Client: The target is a YCII-related domain-containing protein from Alphaproteobacteria: MLWAVYCVDRADTAEARAEHLTVHREYLDQFKSRIFFSGPLQNDDASVALGSLFILNVPARGGAEDFISNEPFYKAGIFEKIAIYRMRKGRYNPDLVDIV

The starting nanobody, numbered sequentially along its chain, is: QVQLQESGGGLVQPGGSLRLSCAASGGTFSDYPMSWVRQAPGEGREWVSSISYNGNSAFYADSVKGRFTIARDNVKNTLYLLMDSLKSDDTAVYYCAKGVPNWRESGFDHWGQGTQVTVSS

Predicted structure:
Amino acid sequence: MLWAVYCVDRADTAEARAEHLTVHREYLDQFKSRIFFSGPLQNDDASVALGSLFILNVPARGGAEDFISNEPFYKAGIFEKIAIYRMRKGRYNPDLVDIV
Amino acid sequence: QVQLQESGGGLVQPGGSLRLSCAASGGTFSDYPMSWVRQAPGEGREWVSSISYNGNSAFYADSVKGRFTIARDNVKNTLYLLMDSLKSDDTAVYYCAKGVPNWRESGFDHWGQGTQVTVSS
Repeated sequence: MLWAVYCVDRADTAEARAEHLTVHREYLDQFKSRIFFSGPLQNDDASVALGSLFILNVPARGGAEDFISNEPFYKAGIFEKIAIYRMRKGRYNPDLVDIV
Repeated sequence: QVQLQESGGGLVQPGGSLRLSCAASGGTFSDYPMSWVRQAPGEGREWVSSISYNGNSAFYADSVKGRFTIARDNVKNTLYLLMDSLKSDDTAVYYCAKGVPNWRESGFDHWGQGTQVTVSS
């Protein structure tokens, strides 16, 4: 079942995100079969990361909590807020996004 | 299960300095971020600073930027807060905490007993 993990960055995290980006990507690659969708949340002109969103396919909230507790940006102290919600798969239209 | 014990608090004059320590035992200290949180008399808890699991990234509340420095020693399992240019507004009980402090999230917050810092002329 799907779980949304919504993360909000502290102020001024660009350097910390850059420092931990490689290990973050390696961690996500280990979870490739369980990540339905994920990406950084950005300001309106895409110049600054404001957070991260992970949509996970795991059997329970505990799986989502374990995922984020070992996630390198979390471990780096980048997030000031983390919220976890159960999510139903609703509409899914991956071809609707124009490449910018 | 991690246990945390703060030390190094005391009475200091405005403009003075203190170094707080937090000894961690149990668990694997290098696996999680650490934070300092403070509580002034009659107020809620205020986040002060956080440091990454490996010590390479540090974050500060605006009220302490440029005056406080967070550090960790993952060999000695110890967290530090070096406080310079202390002000009366810095008077509080200082707590170290495992992870990112979330007062509503069960199981993420482990706190020490606190250490008193008093800044008075």

Consultant: All structures and outcomes here are computed predictions, and none comes from a binding experiment.

Client: What does Asn102→Phe/Trp103→Phe do in the binder's CDR3?

Consultant: The modelled interface deteriorates sharply. In the parent, the best design so far, Asn102 only grazes target Ile82 and Trp103 has no stable partner. The candidate cannot be placed reliably on the target, which those sparse contacts do not explain.

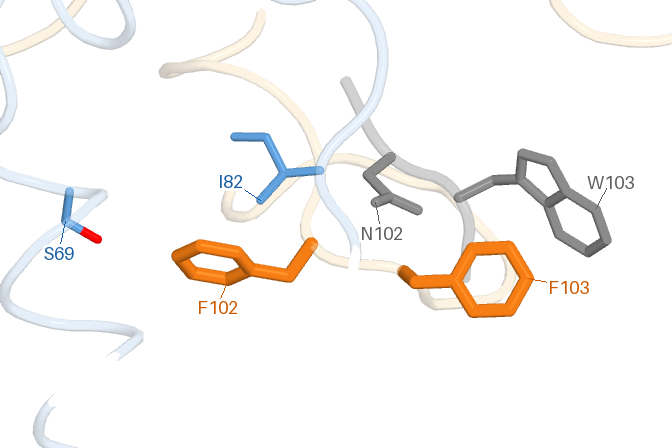
Asn102→Phe/Trp103→Phe overlaid on the parent's pose near target Ser69 and Ile82, with old side chains gray, new ones orange and target residues blue. Each close-up shows one of several predicted models, with close polar atoms joined by dashes; a bond that most other predictions lack is treated as absent in the text.

Client: What about Ser57→Arg in CDR2?

Consultant: It comes out far behind in the prediction. Ser57 sits just within reach of target Ala16, Glu19, His20 and Ala76, and with arginine no dependable pose emerges. The long, charged side chain may need more room than this spot offers.

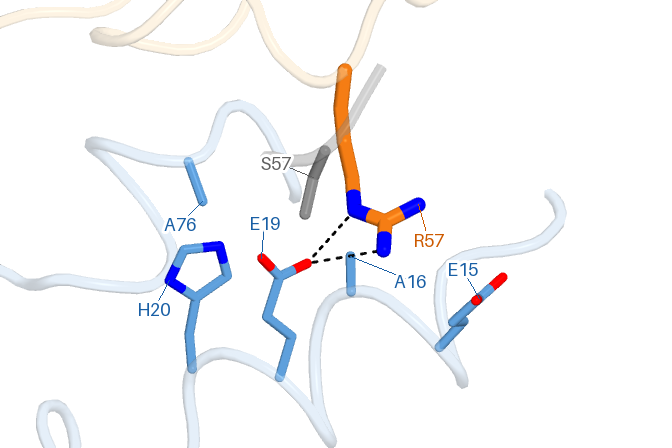
Ser57→Arg beside target Glu15, Ala16, Glu19, His20 and Ala76.

Client: And Ser50→Trp, also in CDR2?

Consultant: That is predicted to be very harmful. Ser50 hydrogen-bonds to target Arg10, whereas the candidate has no convincing binding mode. A bulky indole probably fits poorly where the small hydroxyl sits.

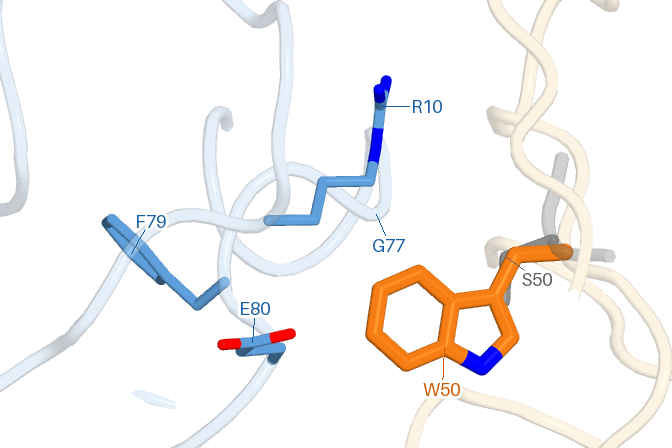
Ser50→Trp with target Arg10, Gly77, Phe79 and Glu80.

Client: How does Val100→Pro in CDR3 fare?

Consultant: It is predicted to be harmless but no real gain, so the parent stays. Proline, likewise compact and nonpolar, keeps valine's contacts with target Tyr74 and Glu80 and adds Ile82. Binder Trp103 also reaches Tyr74, perhaps offsetting the loss of binder Asn56's hydrogen bond to target Glu19 and binder Phe59's contact with target Thr13.

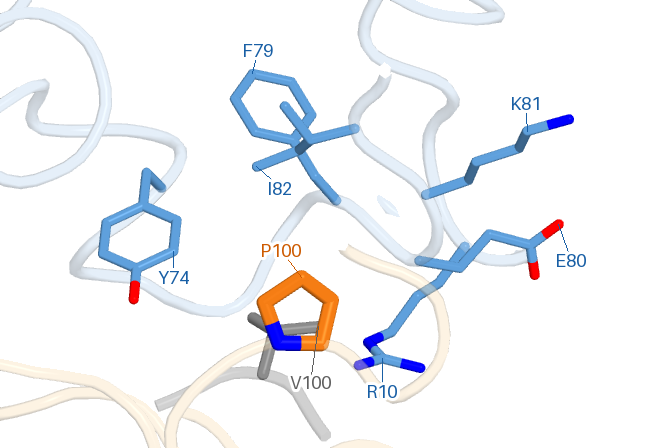
Val100→Pro among target Arg10, Tyr74, Glu80 and Ile82.

Client: What happens with Pro33→Asn in CDR1?

Consultant: It is predicted to impair binding severely. Pro33 rests against target Tyr74 and Lys75, and with asparagine the binder's placement becomes uncertain. Proline's rigid, nonpolar ring may both shape the loop and suit this helical surface.

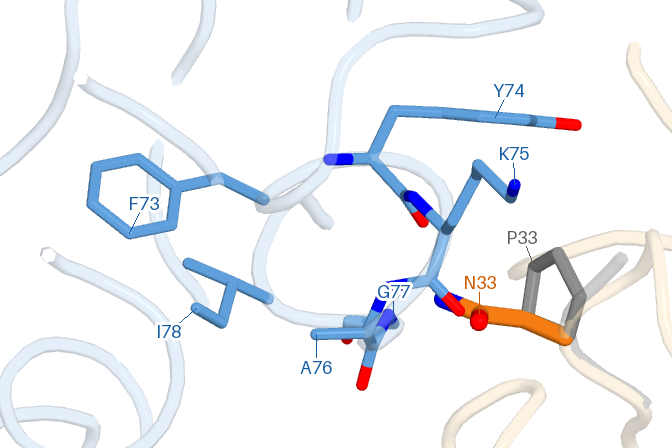
Pro33→Asn overlaid on the parent's pose, beside target residues Phe73 through Ile78.

Client: And Glu105→Arg in CDR3?

Consultant: The modelled interface improves greatly, and this candidate becomes the parent. Glu105 has no lasting contact, while Arg105 lies against target Arg61 and makes a backbone hydrogen bond to target Glu65. Elsewhere, binder Arg104 gains a hydrogen bond to target Ser69, and binder Trp103 and Pro33 meet target Tyr74 and Gly77, respectively. The like charge of Arg61 would normally be a drawback. Plausibly, replacing a negative charge lets CDR3 settle beside the target's acidic Glu65 and Asp66, which outweighs it.

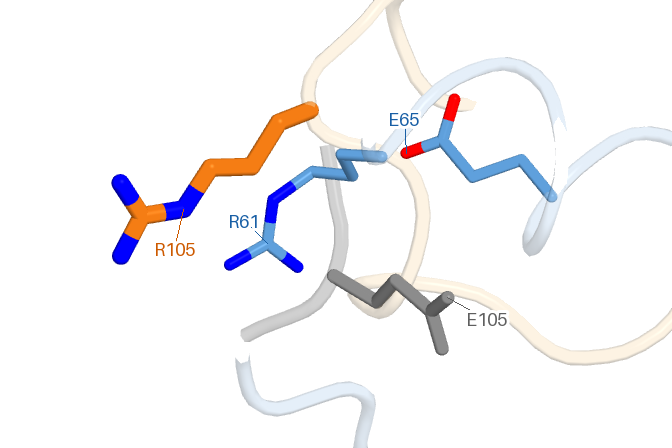
Glu105→Arg near target Arg61 and Glu65, with the old binder overlaid on the new pose.

Client: What comes of Val100→Phe/Asn102→Phe?

Consultant: The pair comes out ahead in the prediction and is carried forward. Val100 leans on target Tyr74; Phe100 keeps that contact, adds a backbone hydrogen bond to it and reaches target Gly77. Position 102 has no consistent partner before or after. Binder Asp31 gains a backbone hydrogen bond to target Lys75, and binder Tyr53 now hydrogen-bonds to target His20 and touches Ala76. In exchange, binder Trp47 and Ser50 let go of target Arg10, and binder Pro33 of Gly77. The contacts point toward Phe100, but the gain belongs to the pair.

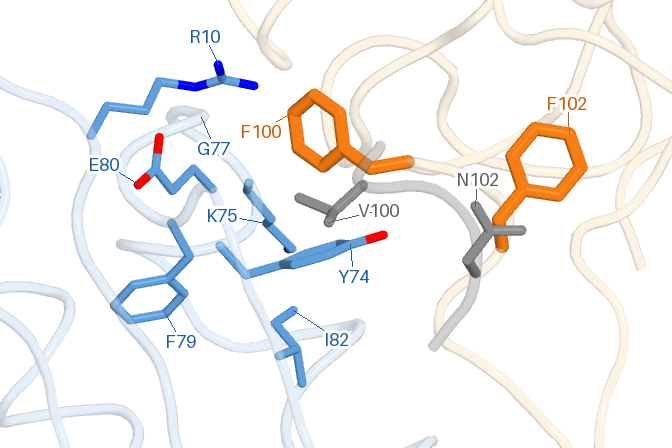
Val100→Phe/Asn102→Phe with target Arg10, Tyr74, Lys75, Gly77 and Ile82.

Client: How does Phe100→Ala compare with that new parent?

Consultant: It is far inferior by the score. Alanine touches target Ile82 instead of Tyr74 and Gly77, and the binder shifts. Some earlier contacts return, including binder Trp47 against target Arg10, but binder Asp31 loses its bond to target Lys75 and binder Tyr53 leaves target His20. This suggests that the phenyl ring helps position the other loops too.

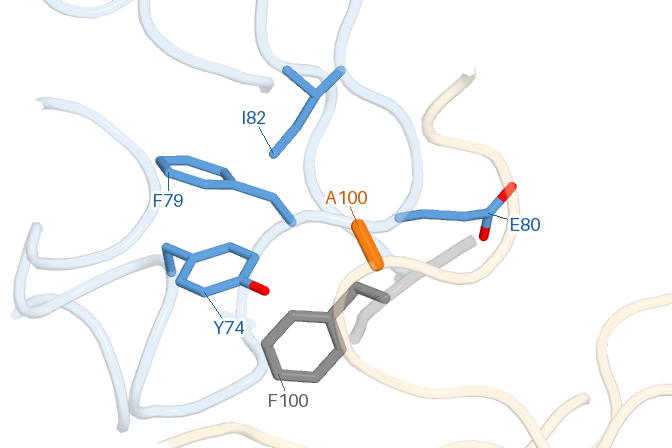
Phe100→Ala near target Tyr74, Phe79, Glu80 and Ile82, with the old binder overlaid on the new pose.

Client: What about Tyr53→Asp/Arg104→Lys, spanning CDR2 and CDR3?

Consultant: Together they are predicted to impair binding greatly. Asp53 keeps the backbone bond to target Lys75 but loses tyrosine's contacts with His20 and Ala76. Lys104 still touches target Glu65 and bonds to Ser69, yet lacks arginine's salt bridges to Glu65 and Asp66, perhaps because its amine spans less than a guanidinium group. This candidate alone cannot apportion the damage.

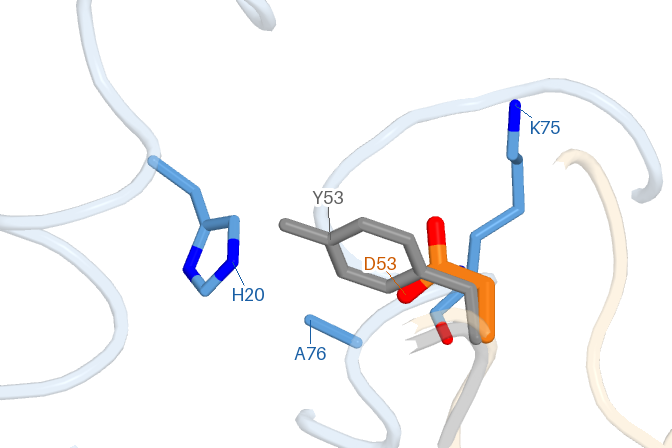
The Tyr53→Asp mutation of this pair, with target His20, Lys75 and Ala76.

Client: And Tyr53→Val/Trp103→Val?

Consultant: The modelled interface deteriorates badly, leaving no trustworthy pose. In the parent, Trp103 now nestles among target Glu65, Ile68, Ser69, Tyr74, Ile82 and Ile84 and hydrogen-bonds to Tyr74, while Tyr53 spans target His20, Lys75 and Ala76. Valine is short and its side chain cannot hydrogen-bond, so either mutation could be responsible.

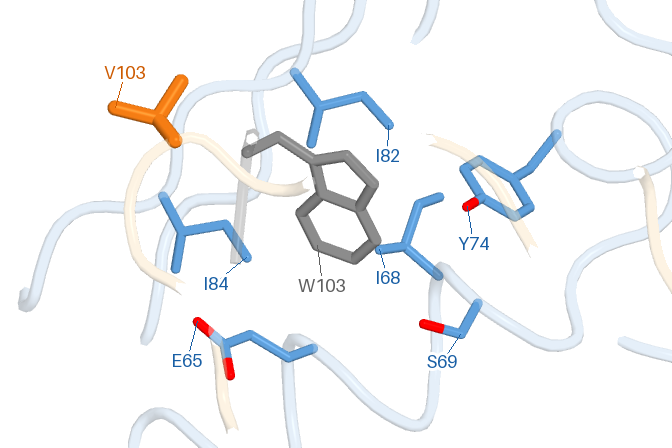
Trp103→Val overlaid on the parent's pose, among target Glu65, Ile68, Ser69, Tyr74, Ile82 and Ile84.

Client: What does Phe100→Pro do?

Consultant: It falls far behind in the prediction. Proline contacts target Tyr74, Glu80 and Ile82 but gives up Gly77 and the backbone bond to Tyr74. As with alanine, the binder moves and its hydrogen bonds from Asp31 and the Tyr53 side chain disappear. Proline matches valine in the starting design, but apparently cannot support the arrangement that phenylalanine does here.

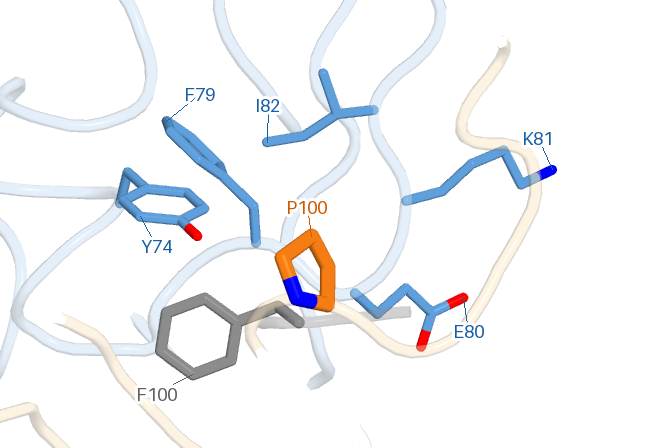
Phe100→Pro near target Tyr74, Glu80 and Ile82, with the old binder overlaid on the new pose.

Client: How about Trp103→Met?

Consultant: That candidate is inferior by the score. Methionine retains target Glu65, Ile68, Tyr74 and Ile82, but loses Ser69, Ile84 and the hydrogen bond to Tyr74. Binder Arg104 and Arg105 also lose their hydrogen bonds to target Ser69 and Glu65, respectively. A flexible hydrophobic chain seems to replace only part of the broad indole.

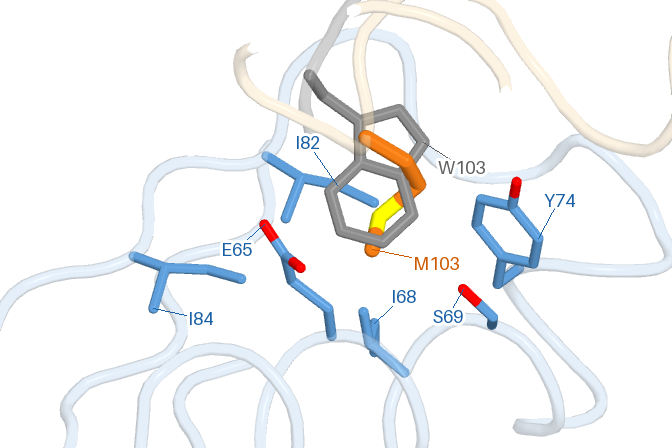
Trp103→Met among target Glu65, Ile68, Ser69, Tyr74, Ile82 and Ile84.

Client: And Tyr53→Asp by itself?

Consultant: It is predicted to be very harmful, even with binder Arg104 intact. The backbone bond to target Lys75 survives, but the hydrogen bond to His20 and the packing against His20 and Ala76 go, and binder Trp103 slips off target Ser69. The backbone bond appears insufficient without tyrosine's ring and reach.

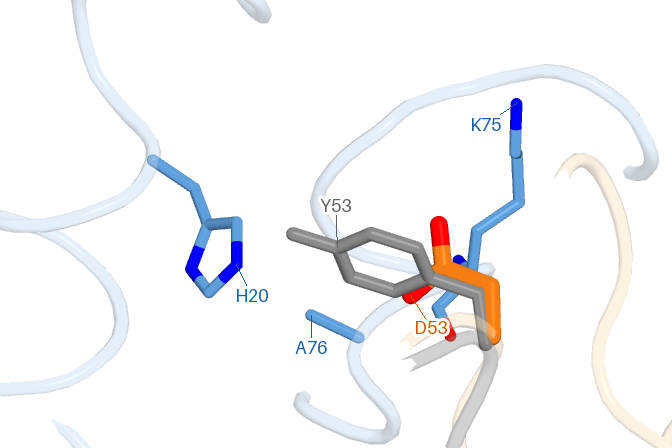
Tyr53→Asp alone, with target His20, Lys75 and Ala76.

Client: What follows from Arg104→Glu in CDR3?

Consultant: Binding is predicted to be strongly impaired. Arg104 forms salt bridges with target Glu65 and Asp66 and a hydrogen bond with Ser69, whereas glutamate only meets target Ala83. The hydrogen bonds from binder Trp103 to target Tyr74 and binder Arg105 to Glu65 vanish too. The acidic patch probably repels the new carboxylate, disturbing its neighbors.

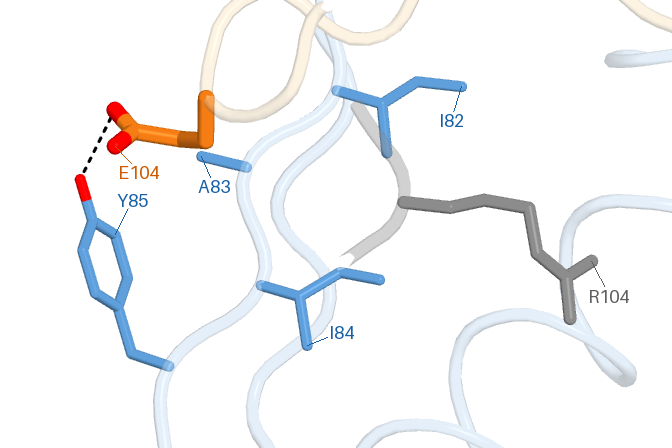
Arg104→Glu near target Ile82, Ala83, Ile84 and Tyr85, with the old binder overlaid on the new pose.

Client: What about Pro33→Tyr/Phe59→Tyr, in CDR1 and CDR2?

Consultant: The pair is much inferior by the score and has no well-defined pose. In the parent, Pro33 sits against target Tyr74 and Lys75, and Phe59 against target Arg10 and Gly77. Losing proline is a reasonable suspect given the asparagine result, but the added hydroxyl at 59 may also matter.

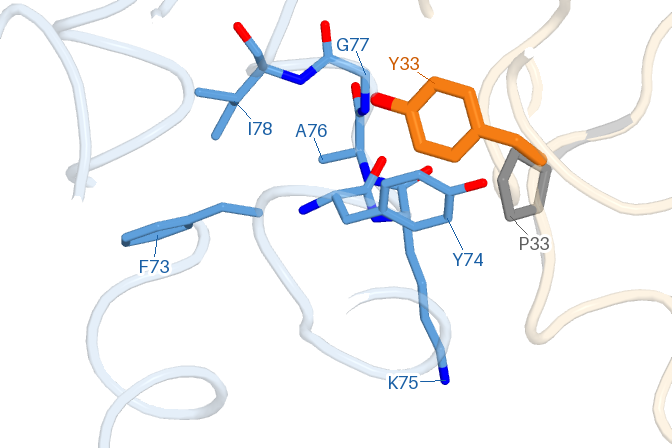
Pro33→Tyr overlaid on the parent's pose, beside target residues Phe73 through Ile78.

Client: How does Tyr53→Thr do?

Consultant: The modelled interface deteriorates steeply, and the binder cannot be positioned with confidence. Threonine has a hydroxyl, but is probably too short to reach target His20 while covering Lys75 and Ala76 as tyrosine does.

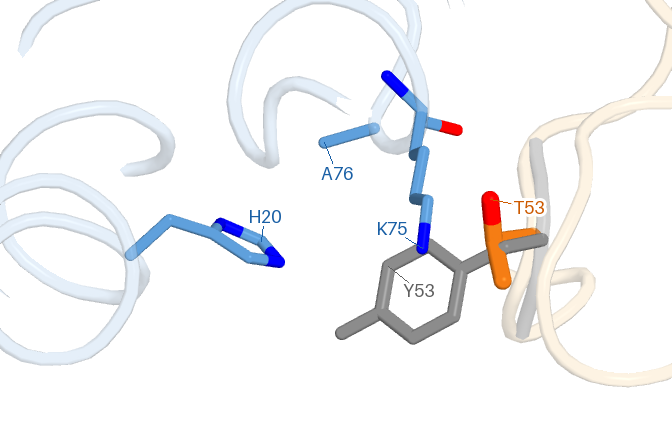
Tyr53→Thr overlaid on the parent's pose, with target His20, Lys75 and Ala76.

Client: And Phe100→Leu?

Consultant: It comes out far behind in the prediction. Leucine keeps the contacts with target Tyr74 and Gly77, including the backbone bond, though binder Arg104 loses its salt bridge to target Asp66. The contacts hardly explain so large a drop; the flat ring may simply fit better than a branched chain.

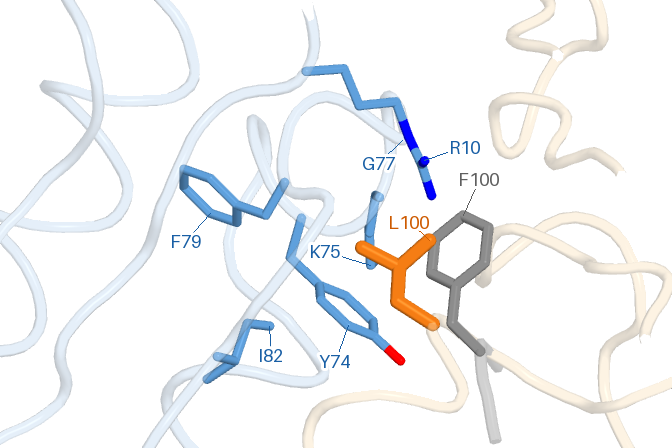
Phe100→Leu with target Arg10, Tyr74, Lys75, Gly77, Phe79 and Ile82.

Client: What does Arg105→Trp/Ser106→Lys do in CDR3?

Consultant: It is predicted to be harmful. In the parent, Arg105 engages target Arg61 and Glu65, and Ser106 hydrogen-bonds to Glu65 and the backbone of target Gly62. Neither replacement holds a stable contact, and binder Trp103 loses its bond to target Tyr74. Binder Phe102 picks up target Tyr74, Glu80 and Lys81, apparently too little to compensate. The mutations' separate effects are unknown.

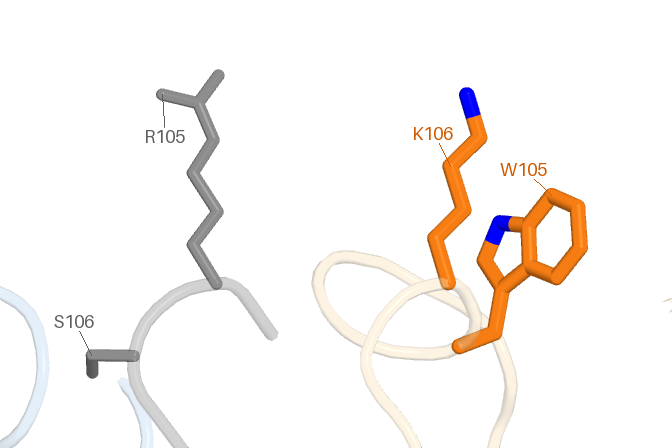
Arg105→Trp/Ser106→Lys with the old binder overlaid on the new pose and no target residue near enough to draw.

Client: Which design is best overall?

Consultant: The one carrying Val100→Phe/Asn102→Phe/Glu105→Arg, which has a confidently modelled interface and comes out far ahead of the start in the prediction: QVQLQESGGGLVQPGGSLRLSCAASGGTFSDYPMSWVRQAPGEGREWVSSISYNGNSAFYADSVKGRFTIARDNVKNTLYLLMDSLKSDDTAVYYCAKGFPFWRRSGFDHWGQGTQVTVSS

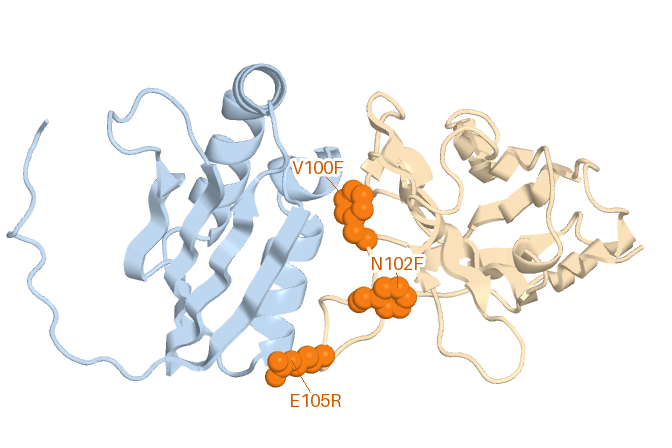
The whole final complex, with the target pale blue, the binder pale orange and the side chains from Val100→Phe/Asn102→Phe/Glu105→Arg as orange spheres.

Client: So what does this target want from a binder?

Consultant: The predictions favor aromatic side chains around the target's Tyr74 to Gly77 stretch. Binder Phe100 covers Tyr74 and Gly77, binder Tyr53 links Lys75 and Ala76 to target His20, and binder Trp103 lies between Tyr74 and the target's Ile68, Ile82 and Ile84. Binder Pro33 adds a compact ring, with support from Asp31, Ser52 and Phe59.

At the target's acidic Glu65 and Asp66, they favor a positive, hydrogen-bonding CDR3: arginine at 104, arginine over glutamate at 105, and possibly a small polar residue at 106. Binder Phe102 has no demonstrated role.

They disfavor glutamate at binder positions 104 and 105, smaller nonaromatic replacements for Tyr53, Phe100 or Trp103, and replacing Pro33. At least in the starting design, they also disfavor bulky residues in place of binder Ser50 or Ser57.